The target is the arsenical resistance operon trans-acting repressor ArsD, from Bacillota.

Target sequence: MKKLELFEPAMCCSTGVCGPSVDEELLMVTSVFETFEGLDSVDASRHNLTSDPDAFVNQPTILKLLQEKGNDILPVTLLDGEIVKEGSYPTLEEFGKYGDVHFVTQSASNSGGCCGGNSGNEGCC

Starting nanobody, numbered sequentially rather than by an antibody scheme: QLQLVESGGGLVQAGGSMRLSCAASRNGFFHYAGWHRQAPGKQRELVAKIANYLLLYADSVKGRFTISRDNTKNTVYLQMNSLKVEDTAVYYCAAFAASTNTNYWGQGTQVTVSS

Folding the sequences together gives this model.
Amino acid sequence: MKKLELFEPAMCCSTGVCGPSVDEELLMVTSVFETFEGLDSVDASRHNLTSDPDAFVNQPTILKLLQEKGNDILPVTLLDGEIVKEGSYPTLEEFGKYGDVHFVTQSASNSGGCCGGNSGNEGCC
Amino acid sequence: QLQLVESGGGLVQAGGSMRLSCAASRNGFFHYAGWHRQAPGKQRELVAKIANYLLLYADSVKGRFTISRDNTKNTVYLQMNSLKVEDTAVYYCAAFAASTNTNYWGQGTQVTVSS
Repeated sequence: MKKLELFEPAMCCSTGVCGPSVDEELLMVTSVFETFEGLDSVDASRHNLTSDPDAFVNQPTILKLLQEKGNDILPVTLLDGEIVKEGSYPTLEEFGKYGDVHFVTQSASNSGGCCGGNSGNEGCC
Repeated sequence: QLQLVESGGGLVQAGGSMRLSCAASRNGFFHYAGWHRQAPGKQRELVAKIANYLLLYADSVKGRFTISRDNTKNTVYLQMNSLKVEDTAVYYCAAFAASTNTNYWGQGTQVTVSS
């Protein structure tokens, strides 16, 4: 089982669908983490400075990186404690590699107009 | 209480097709849903999963199986084509319902592929 940790900058909306327009990159990230939920191959967690600042302090690799390069290096992705991406979100292909899975996509207009029945993730901005 | 009910299983010859359905007992949006299977003497394995626009398939079924859902019927489907004897298993539907913050499993439906 791989441990995937995504550390994100301060943000009001992590789902990508909270405003009048869709943030396609954040929607991709949201969908990836939902597919990873309950898998045996990957244990995935997502942390941002607004909702989970303690996770940043408690991860020595991230704390050191932020001290050296500043908060503008976010987002940062760790796989089994090692930095695999910094400065940007992984692509869908990279996430598949991290989770040892192969994703297939269908039309985004059919799959993702709203974040999961308006629960849990809609509390921003 | 939300319950998942599988249907569509049975006996089919190798090379044939079959569609499994998984219906929820009440209206609700699934954040994600999927199909797992367990052959005799083997561990339960993921077959397919759907979350938003992303689909995930086990390598053993890629290109042969298709997961889909119909939110108007609150139903998830697994279309199985080009079936092989090794696809013989009990198939379980699984889903996460945000309204209850709970993962749900069906009771399973037997699929038997004969040569």

Every structure and binding outcome here is a computational prediction, and none is a measurement.

## Trial 1: positions 31, 51 and 52

We begin by changing the binder's His31 to Lys, Ala51 to Leu and Asn52 to Tyr, and the predicted verdict is weaker binding. In the parent sequence, His31 hydrogen-bonds to target Glu34, and Asn52 to target Ser31 and Glu34. The variant has no reliable pose, so we cannot tell what becomes of those bonds.

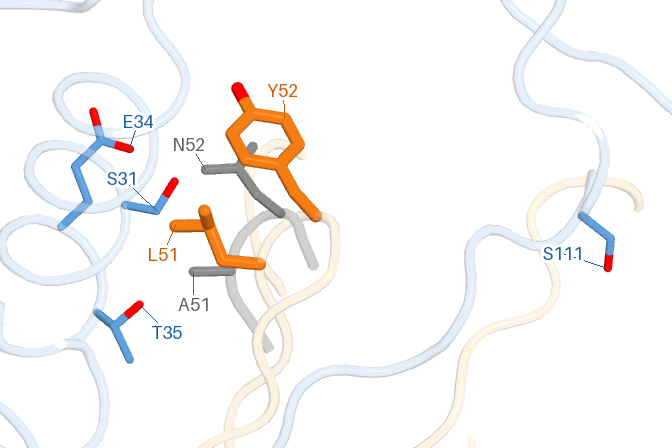
Asn52 to Tyr and Ala51 to Leu, with old side chains gray, new ones orange, and target Ser31, Glu34 and Thr35 blue. The close-ups each come from a single predicted structure, whose polar contacts are dashed; the text goes by what most predictions agree on, which may be fewer bonds.

## Trial 2: positions 52, 54 and 57

Following Asn52 to Ile, Leu54 to Ile and Tyr57 to Phe, all in CDR2, predicted binding is far weaker, and the binder cannot be placed with confidence. Isoleucine's side chain cannot make Asn52's hydrogen bonds. Reshaping Leu54 might also disturb its fit against target Ser31, Val32, Leu92 and Phe103.

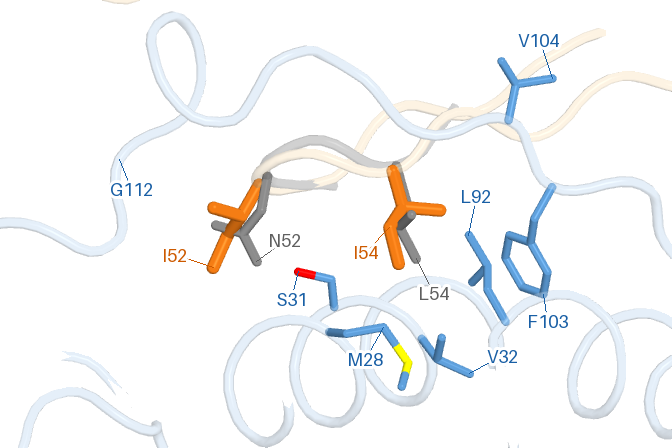
Leu54 to Ile and Asn52 to Ile, with target Ser31, Val32, Leu92 and Phe103.

## Trial 3: position 55

If you change Leu55 to Met, predicted binding stays about level, so leucine remains. Methionine keeps the backbone hydrogen bond to target Val104 and the contacts with target Val104 and Gln106. Reaching target Thr105 as well brings no evident benefit.

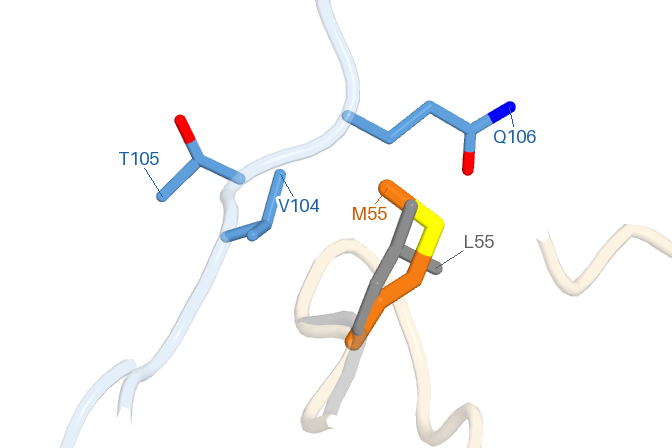
Leu55 to Met, with target Val104, Thr105 and Gln106.

## Trial 4: position 31

According to the prediction, His31 to Lys makes the binder better at holding the target, and we carry it forward. This CDR1 residue now rests against target Glu34 instead of hydrogen-bonding to it. Lysine's positive charge plausibly suits that acidic neighbour, and the first trial's loss now points toward positions 51 and 52.

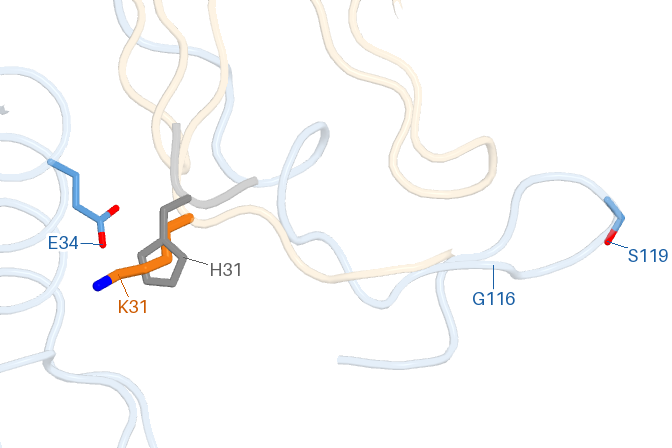
His31 to Lys, with target Glu34.

## Trial 5: position 54

Once Leu54 to Val is introduced, the modelled binder is about as tight as before, and leucine stays. The smaller hydrophobe loses target Thr35 but still meets target Ser31, Val32, Leu92 and Phe103. Binder Asn52 loses its hydrogen bonds, perhaps offset by new contacts such as binder Leu56 against target Thr35.

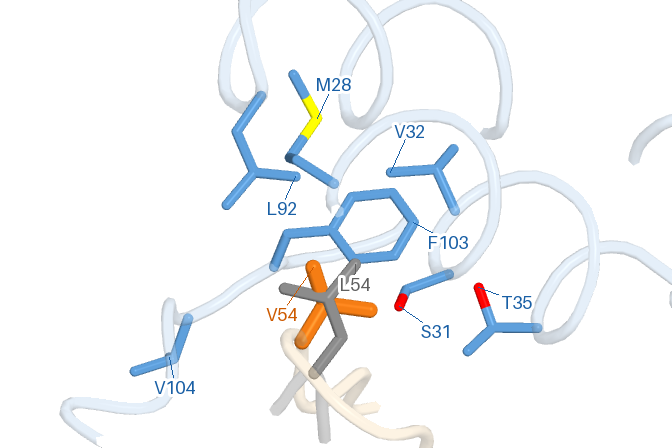
Leu54 to Val, with target Val32, Thr35, Leu92 and Phe103.

## Trial 6: positions 52, 53 and 55

Asn52 to Tyr, Tyr53 to Asp and Leu55 to Met together fall far below the parent sequence in predicted binding. No dependable pose emerges. Methionine was tolerated alone, so the likelier causes are disrupting Asn52's hydrogen bonds or removing Tyr53's ring from target Leu27, Met28 and Thr105.

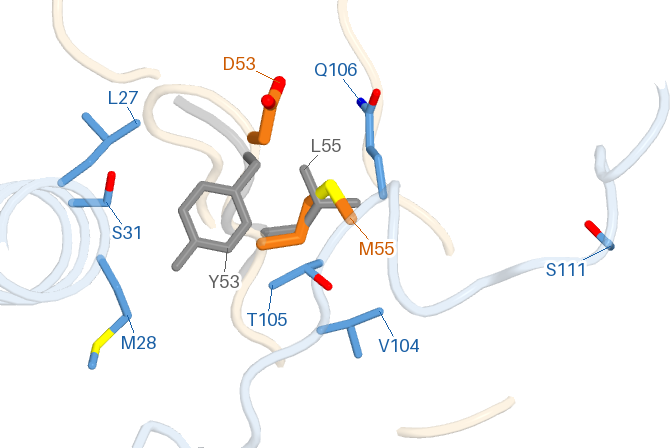
Leu55 to Met and Tyr53 to Asp, with target Leu27, Met28, Val104 and Gln106.

## Trial 7: positions 32, 54 and 55

The changes are Tyr32 to Trp, Leu54 to Trp and Leu55 to Thr, and the computed verdict is strongly destabilizing for binding. Tyr32 had rested on target Glu34 and Glu37, but the new arrangement is uncertain. Tryptophan may be too large for Leu54's place between the target's helices and strand.

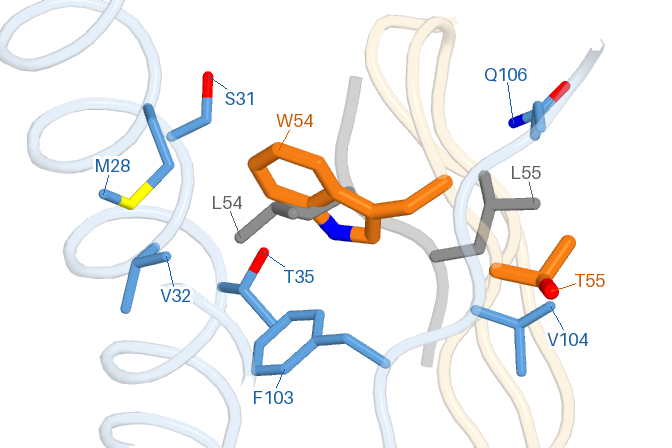
Leu54 to Trp and Leu55 to Thr, with target Val32, Phe103 and Val104.

## Trial 8: positions 51, 52 and 56

Following Ala51 to His, Asn52 to Gly and Leu56 to Met, the design is predicted to bind more strongly and becomes the parent sequence. Where alanine simply touched target Glu34, histidine hydrogen-bonds to it and lies against target Ser31 and Thr35. Glycine gives up asparagine's bonds, perhaps making room for histidine. Methionine keeps target Val101 and trades target Leu39 for Thr35 and Phe103.

Elsewhere, binder Lys31 gains a salt bridge to target Glu34, and binder Tyr57 a backbone bond to target His102. We cannot credit any single change.

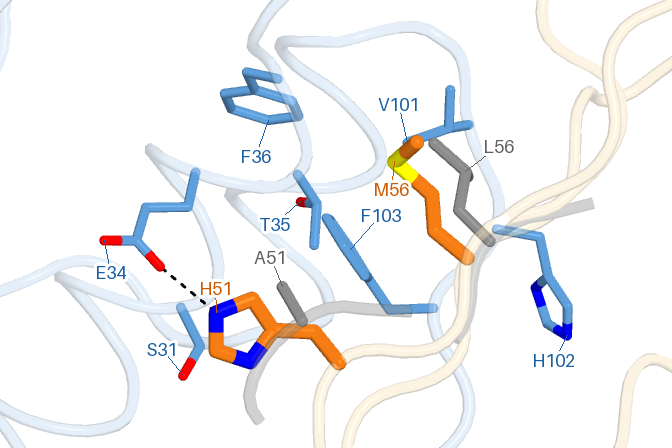
Leu56 to Met and Ala51 to His, with target Glu34, Thr35, Val101 and Phe103.

## Trial 9: positions 32, 53 and 55

If you change Tyr32 to Ile, Tyr53 to Leu and Leu55 to Ile, predicted binding goes down. Positions 53 and 55 keep their backbone bonds. Ile32, however, loses tyrosine's hydrogen bond to target Glu37 and only grazes target Glu34, which may explain the decline.

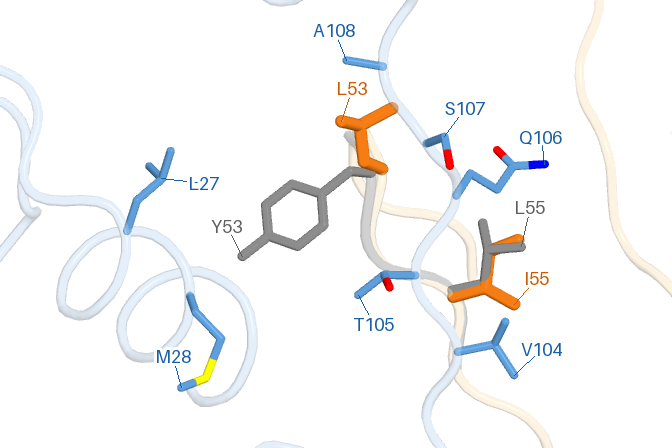
Tyr53 to Leu and Leu55 to Ile, with target Val104 through Ala108.

## Trial 10: position 50

The prediction finds Ile50 to Val roughly neutral for holding the target, so isoleucine stays. Both residues only brush target Gln106. Binder Lys49 loses a hydrogen bond to the backbone of target Glu34, at no apparent cost.

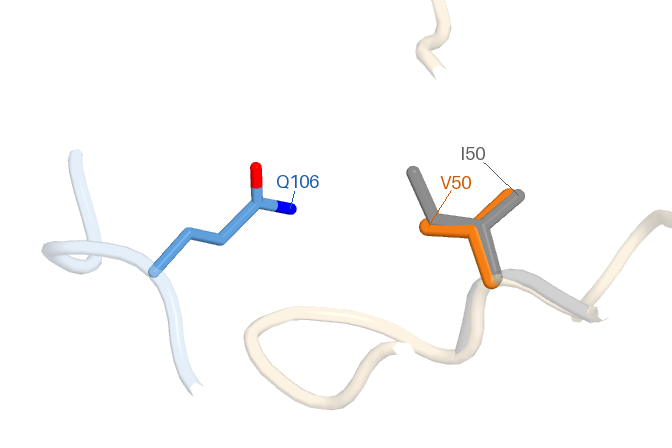
Ile50 to Val near target Gln106, with the old binder laid onto the new pose.

## Trial 11: positions 54, 55 and 57

Once Leu54 to Tyr, Leu55 to His and Tyr57 to Asp are introduced, the binder is predicted to be far weaker, with no trustworthy pose. All three original residues lay against the target's strand, at Phe103 or Val104. More polar replacements may suit that hydrophobic surface poorly.

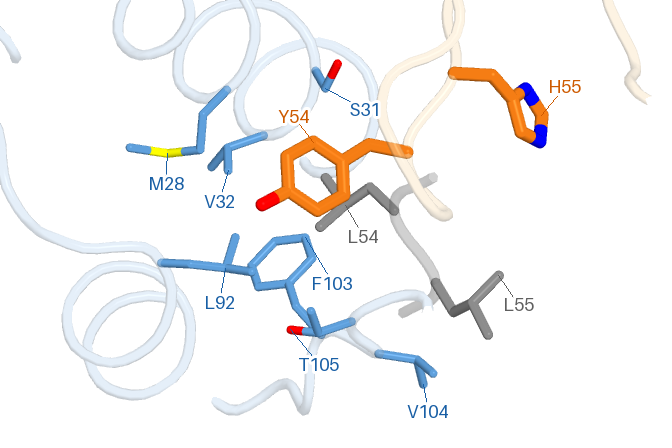
Leu54 to Tyr and Leu55 to His, with target Val32, Leu92, Phe103 and Val104.

## Trial 12: position 54

Leu54 to Tyr alone underperforms the parent sequence by a wide predicted margin, so this change suffices to cause a large loss. The pose is again unresolved. Since valine was tolerated, we infer that the space beside target Val32, Leu92 and Phe103 poorly accommodates a large, hydroxyl-bearing ring.

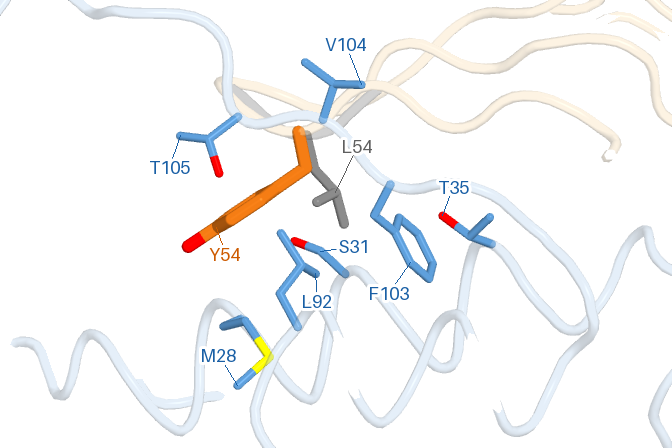
Leu54 to Tyr, with target Ser31, Thr35, Leu92 and Phe103.

## Trial 13: positions 52, 55 and 57

For Gly52 to Trp, Leu55 to His and Tyr57 to Gln, the predicted verdict is much weaker binding. Without a reliable pose, we can only suggest causes. Tryptophan may crowd the loop where glycine scarcely met target Gln106, or the polar replacements may weaken packing around target Val104.

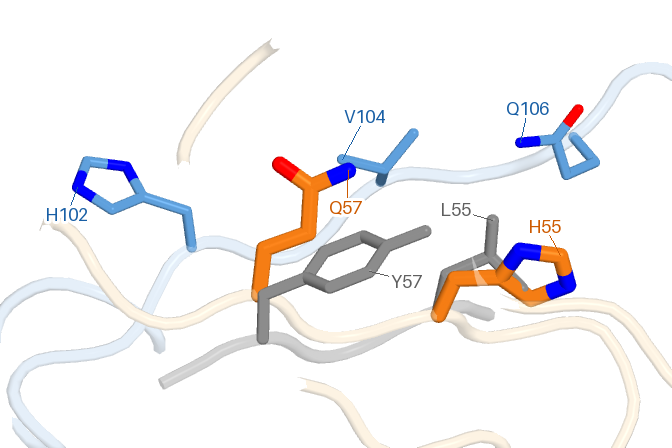
Leu55 to His and Tyr57 to Gln, with target His102, Val104 and Gln106.

## Trial 14: positions 51, 53 and 56

Following His51 to Arg, Tyr53 to Asp and Met56 to Ala, modelled binding is weaker. Arginine forms a salt bridge with target Glu34, but position 53 loses target Thr105 and position 56 loses target Thr35. Binder Tyr32's hydrogen bond to target Glu37 also disappears. These losses may outweigh the new charge pair.

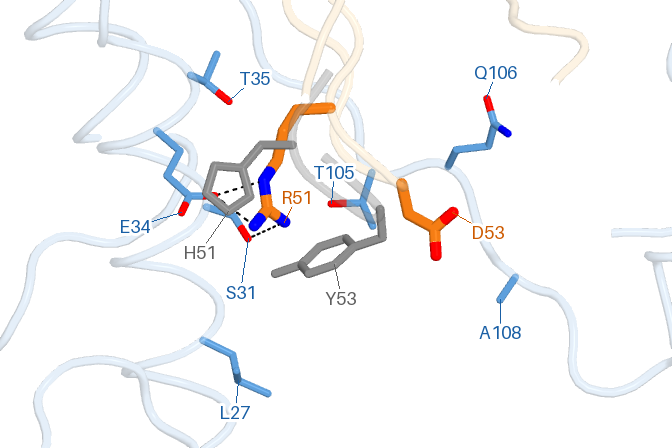
Tyr53 to Asp and His51 to Arg, with target Ser31, Glu34, Thr105 and Gln106.

## Trial 15: positions 28, 33 and 53

If you change Gly28 to Val, Ala33 to Glu and Tyr53 to Asp, predicted binding goes up, and we keep all three. Asp53 retains the backbone bond to target Gln106 and leans on that residue instead of target Thr105. Positions 28 and 33 make no consistent target contact before or after, so the contacts leave this gain unexplained.

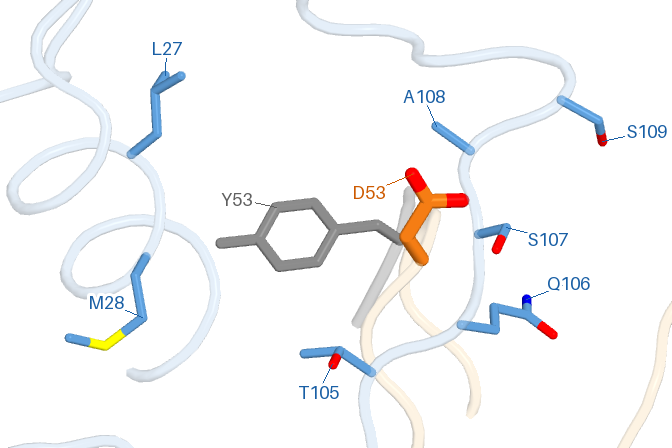
Tyr53 to Asp, with target Thr105, Gln106 and Ser107.

## Trial 16: position 101

According to the prediction, Asn101 to Gly leaves the binder's hold about the same, and asparagine remains. Neither residue at this CDR3 position engages the target steadily.

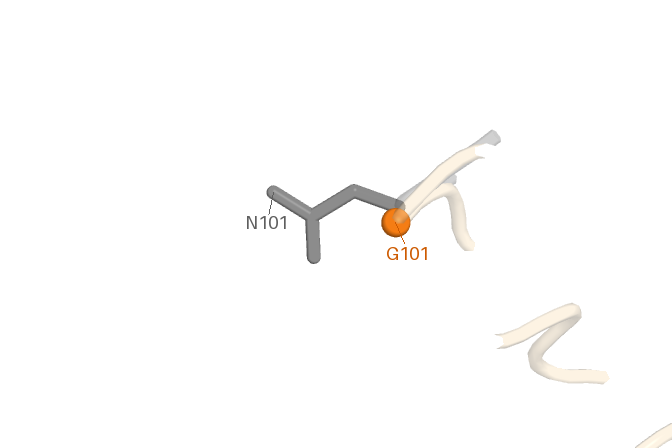
Asn101 to Gly, with no target residue close enough to draw.

## What the predictions favor

The best design comes from trial 15 and carries Gly28 to Val, His31 to Lys, Ala33 to Glu, Ala51 to His, Asn52 to Gly, Tyr53 to Asp and Leu56 to Met. Its predicted binding is far better than the starting nanobody's, with moderate confidence in the interface.

Final sequence: QLQLVESGGGLVQAGGSMRLSCAASRNVFFKYEGWHRQAPGKQRELVAKIHGDLLMYADSVKGRFTISRDNTKNTVYLQMNSLKVEDTAVYYCAAFAASTNTNYWGQGTQVTVSS

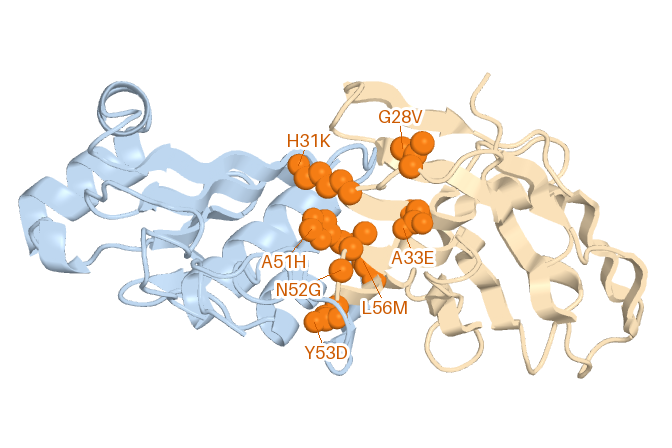
The final complex, with the target pale blue, the binder pale orange and side chains that differ from the start as orange spheres.

The predictions favor an interface carried mainly by CDR2. The backbones of binder residues 53, 55 and 57 pair with target Gln106, Val104 and His102, respectively. Around that pairing, they favor a compact hydrophobe at 54, leucine or valine, and leucine or methionine at 55. Binder Met56 lies among target Thr35, Phe36, Leu39, Val101 and Phe103, while binder Tyr57 covers target Val104.

Along the target's helix, the favored partners are positive or hydrogen-bonding: binder Lys31 and His51 for target Glu34, binder Tyr32 for target Glu37 just beyond it, and binder Lys49 for the nearby target backbone.

The clearest thing to avoid is tyrosine at binder position 54. Bulky residues at 52, polar residues at 55 and replacements for Tyr32 or Tyr57 also accompany weaker predicted binding, but always alongside other changes, so those warnings are less certain.